# Side-chain chemistry at an antibody interface with a transposase DDE domain protein

The site on this Photobacterium transposase DDE domain-containing protein poses a mixed chemical problem. Its helices and an adjoining loop expose nonpolar side chains beside charged ones, so an antibody Fv must cover oily surface without stranding a charge away from water. All structures and binding outcomes here are computed, and none comes from an experiment.

Target sequence: MKQAASCYQAFFSAEDRFLNPHIVPGFEPDVIVDFIQSGLTLAGCYQSGTQMPNPLLQELFLRRVFFNLLQAINHRGHSRIFRRVCWDYLHCPLLALKKFYGNSEDGRRRFQRLQREIRQVQHSSGF

Starting Fv: VH: QVQLVQSGAEVKKPGSSVKVSCKASGYSSALLIVHWVRQAPGQGLEWMGWISMNLRITQYNEKFKGRVTITADKSTSTAYMELSSLRSEDTAVYYCARTYNSVYYWGQGTTVTVSS VL: DIQMTQSPSSLSASVGDRVTITCKASQNIKKQLAWYQQKPGKAPKSLISSASFLHSGVPSRFSGSGSGTDFTLTISSLQPEDFATYFCQQTYSSPRTFGQGTKVEIK

This is the structural model for those sequences.
Amino acid sequence: MKQAASCYQAFFSAEDRFLNPHIVPGFEPDVIVDFIQSGLTLAGCYQSGTQMPNPLLQELFLRRVFFNLLQAINHRGHSRIFRRVCWDYLHCPLLALKKFYGNSEDGRRRFQRLQREIRQVQHSSGF
Amino acid sequence: QVQLVQSGAEVKKPGSSVKVSCKASGYSSALLIVHWVRQAPGQGLEWMGWISMNLRITQYNEKFKGRVTITADKSTSTAYMELSSLRSEDTAVYYCARTYNSVYYWGQGTTVTVSS
Amino acid sequence: DIQMTQSPSSLSASVGDRVTITCKASQNIKKQLAWYQQKPGKAPKSLISSASFLHSGVPSRFSGSGSGTDFTLTISSLQPEDFATYFCQQTYSSPRTFGQGTKVEIK
């Protein structure tokens, strides 16, 4: 319970910094890596085999990281460096979601939908 | 889970260069940002710069501009810091550090001694 | 550059004492401040990030507070293993800068 509370505090602090439109130049990698890592760690608190398994919350936070990165990549108000770093690290939540959805037919369909989202953003952003 | 292992101590003459390595082991080099910080004997900590291992984007402390070069070899998960035109005041322990889950983890340090 | 000023420079305290170390930034850094502990001959160890977030494995007797320009690190009940030098660091603006350190000695 205390471990989950500290994971939430770390994630929300990192997310607030990530969503701030005025990222300090030179801190882009720090902001992005802290957001991704804290979100993946929080999702891991709900993984099967832990003290509080909850696949809905695990998926929720994995998807929150993934789609926040996608939104940032497609946001013209962000610097080119910030958007590029988000693009280059997108695979981190993507691979975690691939593992989460597994190899069932339903899981493969859900993952293919994420891949379509990436292709849409790639075309619209030029990456 | 992430460990940073630095190269061994070095003794250098004034005017020469030193290159310290920092190998990251453990999970996912794709999220690796490596900072370099030094500490002269009996002194505080001084940040030198950082590198994003994946993108090789760097930022340097202006104090060291022109003398420090930070590089990376992604295939070996190793970052390097090279300091040129060494002076006696560059005698220090040089640390690499990285962030994992909003926590900075430090390498063991590399002692560089500059003496004639 | 953002100057970080710690006080006191050193202090002596007894086991069980409440110890408070302060750190002042030369400008508003919001909550972008970290605290480190360094024992002689060892690399620094991260204690707190974002002014108040205690890292996993750090004893609960350590706490941090503050925002803007004034920050504190508190050790609620000093233990013998807390003999060390403590540094603050701002992570708000480049270059990242550290306070000059506070040496804590056990009486």

Numbering is sequential along each chain and follows no antibody scheme. Binder residues are marked heavy-chain or light-chain, and all others belong to the target. Each variant is built on and compared with the incumbent, the best design so far.

## The starting footprint

Variant 1 combines heavy-chain L to I at position 31 and S to N at 52 with light-chain R to N at 96; the predicted verdict is strongly detrimental. Originally, the leucine lies against V33, I36, Q37, Y89 and C92, the serine hydrogen-bonds to Y89, and the arginine forms a salt bridge with D30. Asparagine cannot supply that charge, but the variant has no reliable model from which to apportion blame.

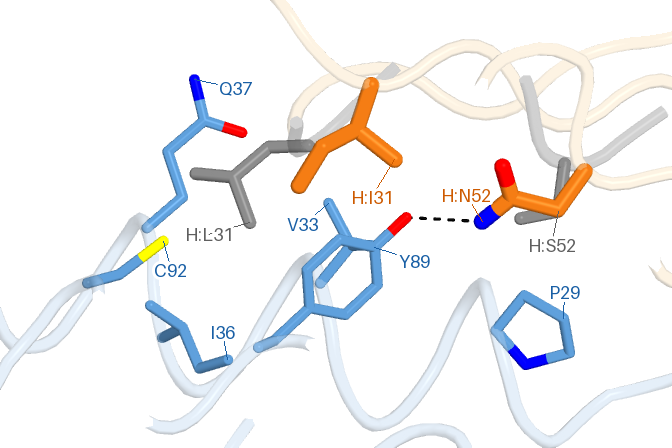
Heavy-chain L to I at 31 and S to N at 52, with old side chains gray, new ones orange, and target residues including V33 and Y89 blue. The close-ups each come from a single predicted structure, whose polar contacts are dashed; the discussion ignores those that don't recur across predictions.

Following heavy-chain I to L at position 33 and L to P at 55, with light-chain T to L at 91 and R to V at 96, the complex of variant 2 is predicted to be less stable. Its geometry is uncertain. Proline may distort CDR-H2 where leucine meets D88, and valine cannot keep the D30 salt bridge.

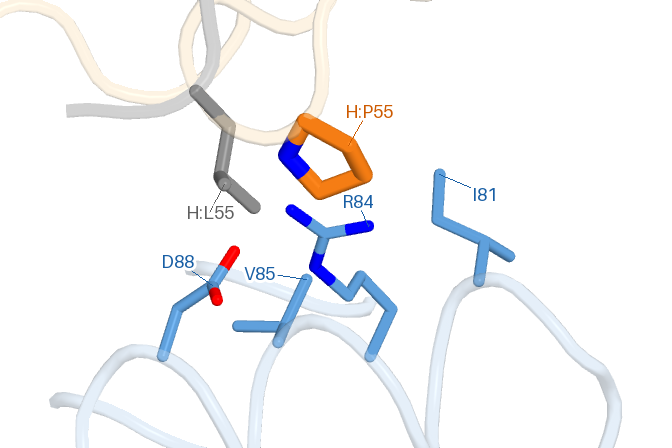
Heavy-chain L to P at 55, with target V85 and D88.

If heavy-chain Y to R at position 104 is introduced with light-chain K to L at 30, F to Y at 53 and S to R at 93, the resulting variant 3 is expected to be a looser partner. Of the original residues, only the phenylalanine makes substantial contact, against Q9 and S13. The variant cannot be placed with confidence, leaving the cause open.

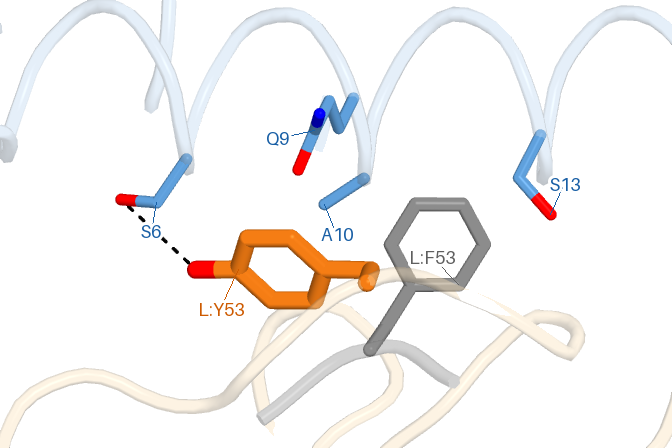
Light-chain F to Y at 53, with target Q9 and S13.

## CDR-H2 and its neighbours, from F27 to Y89

Variant 4, with heavy-chain W to I at position 50 and N to K at 54 plus light-chain F to L at 53, is flagged as tighter in prediction. Where tryptophan meets P29, isoleucine meets F27 and D30. Lysine extends along Y89 and H91, and leucine retains Q9. Heavy-chain I57 and Q59 also gain F27, suggesting that removing the bulky ring lets CDR-H2 settle against the target loop. All three mutations carry forward, their contributions unseparated.

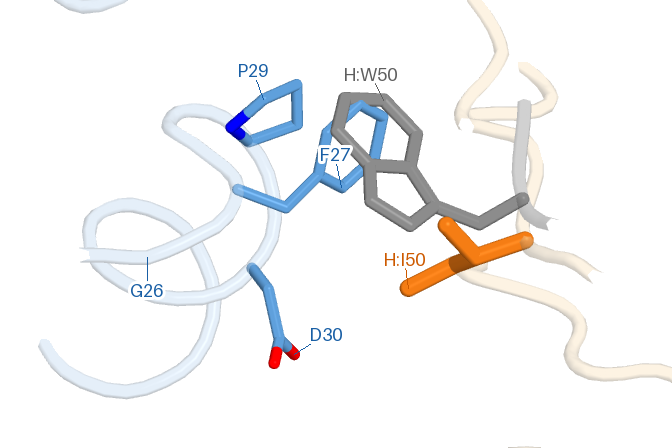
Heavy-chain W to I at 50, with target F27, P29 and D30.

Variant 5 joins heavy-chain L to V at position 55 to light-chain L to F at 53 and R to A at 96; the computed verdict is strongly detrimental. No dependable structure emerges. Valine may be too short to cover V85, D88 and Y89 as leucine does, and alanine offers D30 no countercharge.

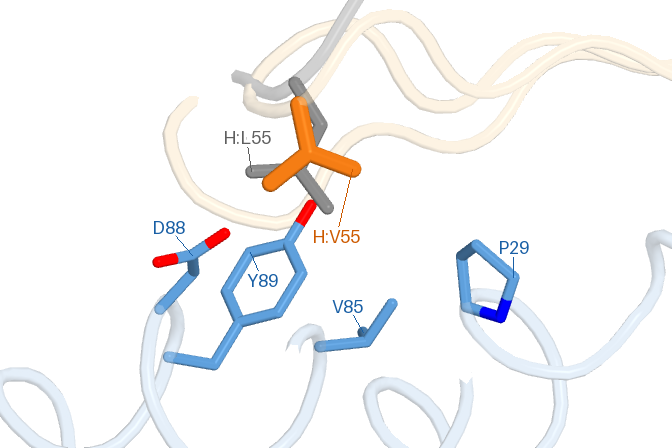
Heavy-chain L to V at 55, with target V85, D88 and Y89.

Following heavy-chain I to K at position 57 alone, the modelled complex is more stable, and variant 6 becomes the incumbent. Lysine keeps F27 and P29 and adds V85, plausibly because its long hydrocarbon stem spans loop and helix. The gain comes despite the loss of a backbone hydrogen bond from light-chain T91 to R17.

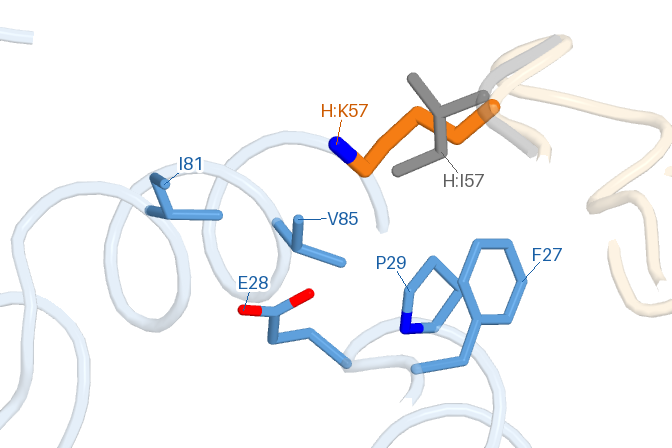
Heavy-chain I to K at 57, with target F27, P29 and V85.

With heavy-chain L to I at position 31, I to V at 33 and S to A at 102, variant 7 is expected to be a looser partner. The new isoleucine retains Q37 and Y89 but loses V33, I36 and C92, while valine trades P29 for D30. Alanine gives up serine's hydrogen bonds to D34. Even conservative mutations can thus cost both shape fit and polar pairing, and new contacts elsewhere apparently do not compensate.

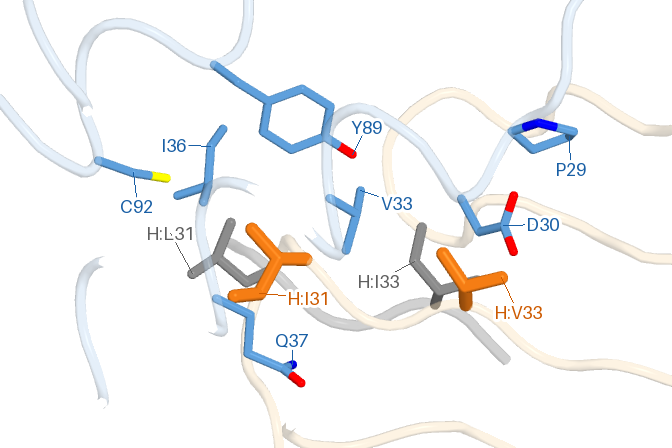
Heavy-chain L to I at 31 and I to V at 33, with target V33, I36 and Y89.

Variant 8, carrying heavy-chain S to W at position 52 with light-chain T to Q at 91 and Y to N at 92, is predicted to be much looser than the incumbent. The serine fits against F27 and P29 while bonding to Y89, and the light-chain tyrosine rests on P25. Tryptophan could overcrowd the serine's niche, although no trustworthy arrangement is available to confirm this.

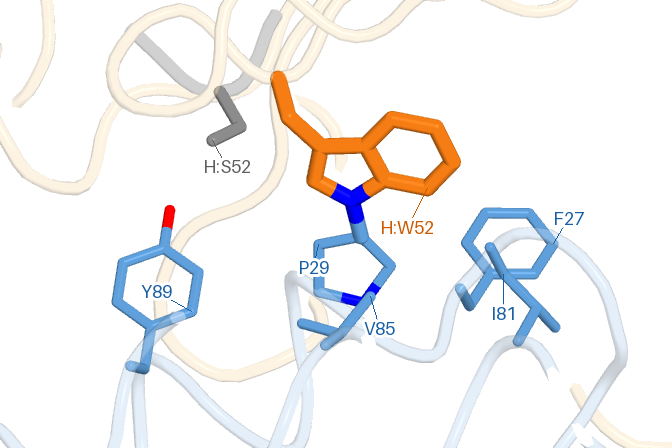
Heavy-chain S to W at 52, with target F27, P29 and Y89.

Variant 9 has heavy-chain I to W at position 50 with light-chain K to R at 30 and T to D at 91; the predicted verdict is strongly detrimental. The antibody docks differently. Tryptophan meets P29 and Y89 instead of F27 and D30, arginine bonds to the R76 backbone, and aspartate lies near the like-charged E28. This rearrangement obscures individual effects.

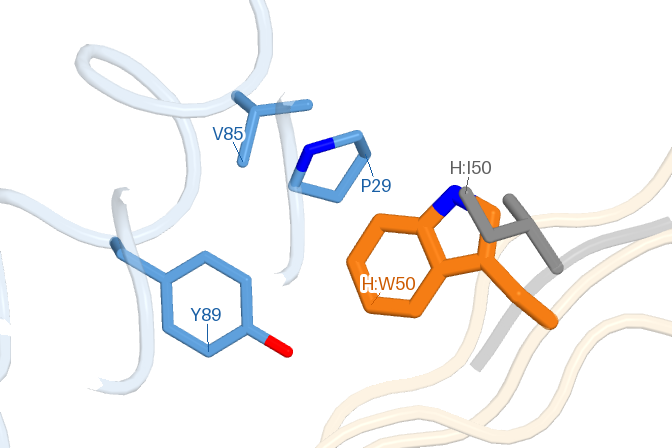
Heavy-chain I to W at 50, with the old binder laid onto the new pose beside target P29, V85 and Y89.

## CDR-H1 and the adjoining surface

Following heavy-chain L to S at position 32, the complex of variant 10 is computed to be less stable. Neither residue consistently touches the target, but neighbouring heavy-chain L31 loses I36. The replaced leucine may therefore support the loop's shape.

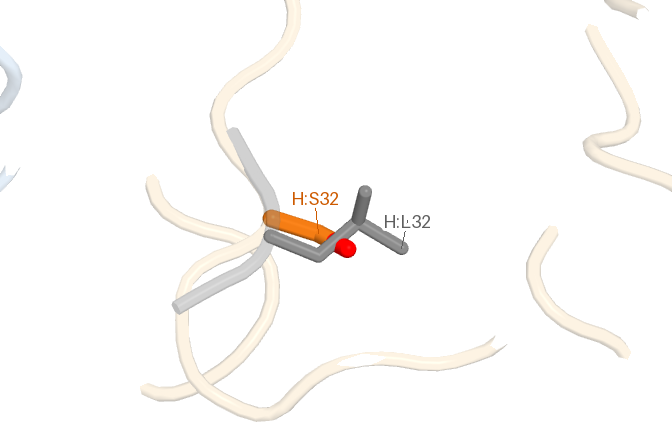
Heavy-chain L to S at 32, with no target residue near enough to draw.

If heavy-chain A to D at position 30 is introduced, variant 11 is expected to be an essentially unchanged partner, and it is not retained. Marginal contact with Y89 and C92 gives way to a hydrogen bond with H91, which may only repay the cost of taking aspartate out of water.

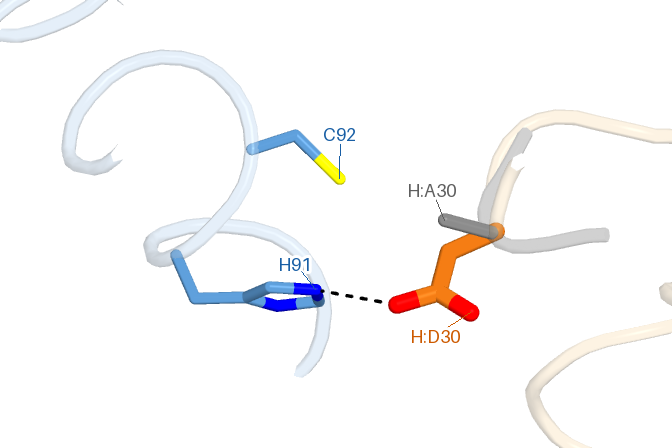
Heavy-chain A to D at 30, with target H91 and C92.

Variant 12, with heavy-chain I to Y at position 50, K to L at 54 and L to Y at 55 plus light-chain K to W at 30, is flagged as much looser in prediction. Heavy-chain Y50 meets P29 instead of F27 and D30, and heavy-chain Y55 keeps V85 but loses D88 and Y89. Heavy-chain K57 and Q59 lose P29 and F27 respectively, suggesting that the added rings unseat CDR-H2.

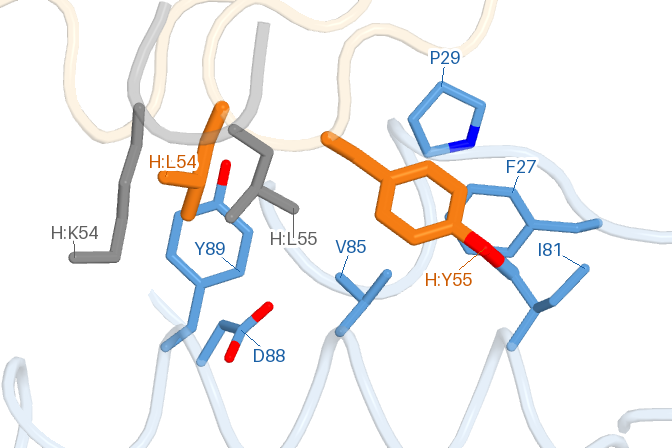
Heavy-chain L to Y at 55 and K to L at 54, with target V85, D88 and Y89.

Variant 13 combines heavy-chain Y to N at position 27 and S to L at 52 with light-chain L to S at 53; the computed verdict is detrimental. Heavy-chain L52 keeps P29 but loses F27 and has no hydroxyl to offer Y89. Light-chain S53 no longer reaches Q9 or A10. Either change could contribute.

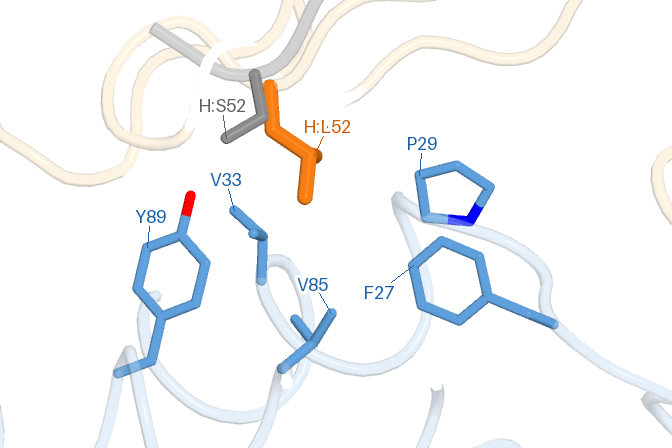
Heavy-chain S to L at 52, with target F27, P29 and Y89.

## The CDR3 loops and the helix from D30 to Q37

Following light-chain R to T at position 96, the complex of variant 14 is predicted to be far less stable. Its structure is unresolved, but this single mutation isolates the arginine's importance to the incumbent. The likely reason is that D30 loses its positive partner and nothing replaces it.

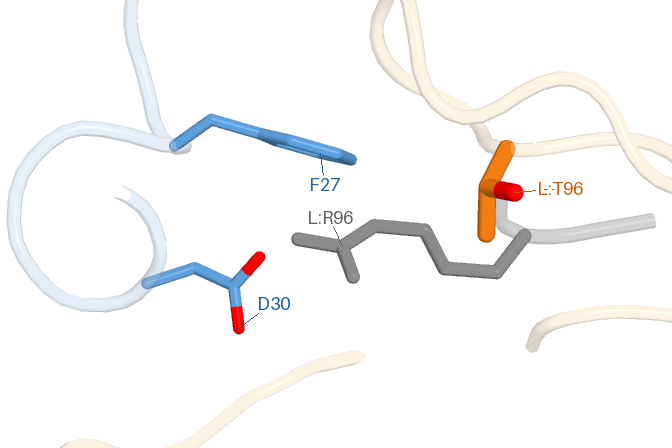
Light-chain R to T at 96, with target F27 and D30.

With heavy-chain K to Y at position 57 and T to K at 99, plus light-chain Q to S at 32 and L to I at 53, variant 15 is expected to be a looser partner. The new lysine forms a salt bridge with D34 but approaches the positive R17. Tyrosine exchanges V85 for I81, serine loses glutamine's hydrogen bond to R17, and several neighbouring CDR-H2 contacts disappear. Together these costs seem to outweigh the new bridge.

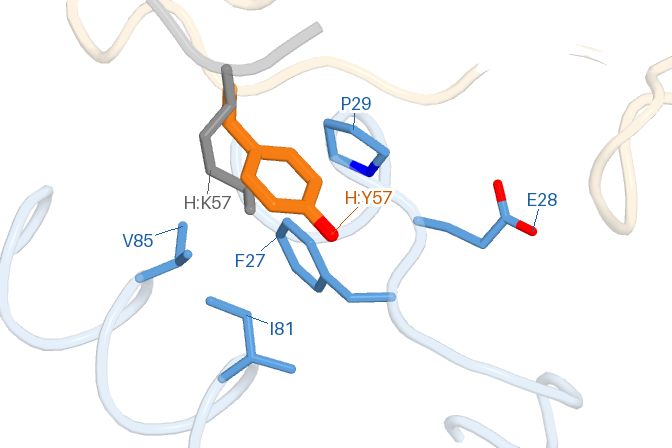
Heavy-chain K to Y at 57, with target F27, P29, I81 and V85.

Variant 16, carrying heavy-chain L to P at position 31 and Y to L at 100 with light-chain S to F at 50, is predicted to be much looser than the incumbent. It removes both the leucine spanning V33, I36 and Y89 and the aromatic ring against Q37. These are plausible costs, but the new contacts cannot be established.

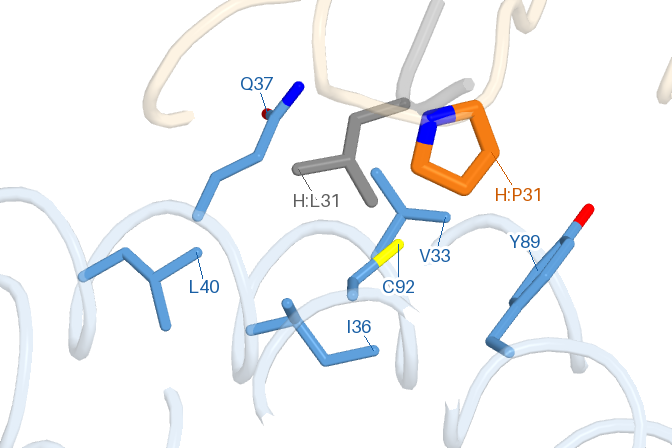
Heavy-chain L to P at 31, with target V33, I36, Q37 and Y89.

Variant 17 combines heavy-chain T to K at position 99 and Y to F at 100 with light-chain T to D at 91 and R to Y at 96; the predicted verdict is beneficial. Where heavy-chain T99 only grazes D30, lysine forms salt bridges with D30 and D34, though it lies near R17. It apparently takes over the arginine's role, while light-chain Y96 bonds to the F27 backbone. Phenylalanine preserves the Q37 contact, and light-chain D91 makes a backbone hydrogen bond to R17. All four mutations are kept. The same lysine and aspartate appear in the unsuccessful variants 15 and 9, so their value may depend on their companions.

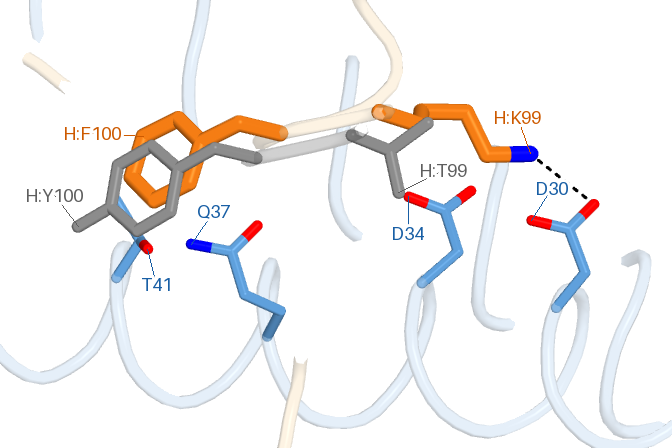
Heavy-chain T to K at 99 and Y to F at 100, with target D30, D34 and Q37.

## The whole interface

Variant 17, which inherits the mutations of variants 4 and 6, is the best overall and is predicted to bind far better than the starting Fv.

Final Fv: VH: QVQLVQSGAEVKKPGSSVKVSCKASGYSSALLIVHWVRQAPGQGLEWMGIISMKLRKTQYNEKFKGRVTITADKSTSTAYMELSSLRSEDTAVYYCARKFNSVYYWGQGTTVTVSS VL: DIQMTQSPSSLSASVGDRVTITCKASQNIKKQLAWYQQKPGKAPKSLISSASLLHSGVPSRFSGSGSGTDFTLTISSLQPEDFATYFCQQDYSSPYTFGQGTKVEIK

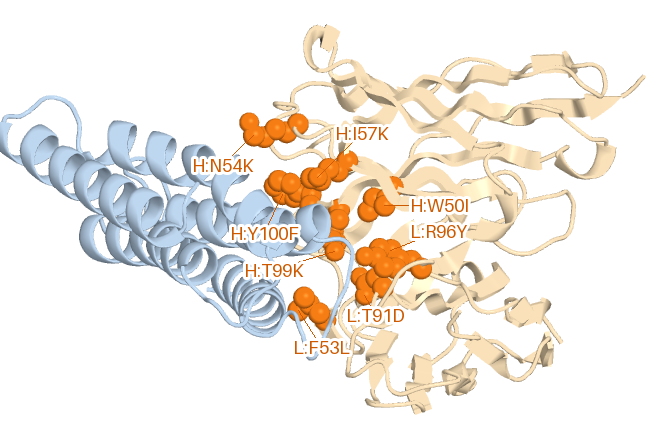
The final complex, with the target pale blue, the binder pale orange and side chains that differ from the start as orange spheres.

The predictions favor leucine at heavy-chain 31, against the V33, I36 and Y89 patch, with heavy-chain L32 retained beside it. Across F27, P29, V85 and Y89, they favor aliphatic heavy-chain I50 and L55, a small hydroxyl at heavy-chain 52, and long lysines at heavy-chain 54 and 57, of which only the latter is tested alone.

They also favor a positive partner for D30, supplied by light-chain R96 or, in the best combination, by heavy-chain K99, which reaches D34 too. Hydrogen bonds from heavy-chain S102 to D34 and from light-chain Q32 to R17, with an aromatic ring at heavy-chain 100, complete the preferred arrangement. The clearest thing to avoid is leaving D30 without a countercharge. Bulky residues at heavy-chain 50, 52 and 55, and prolines at heavy-chain 31 and 55, also look unfavorable, though that evidence comes only from combined mutations.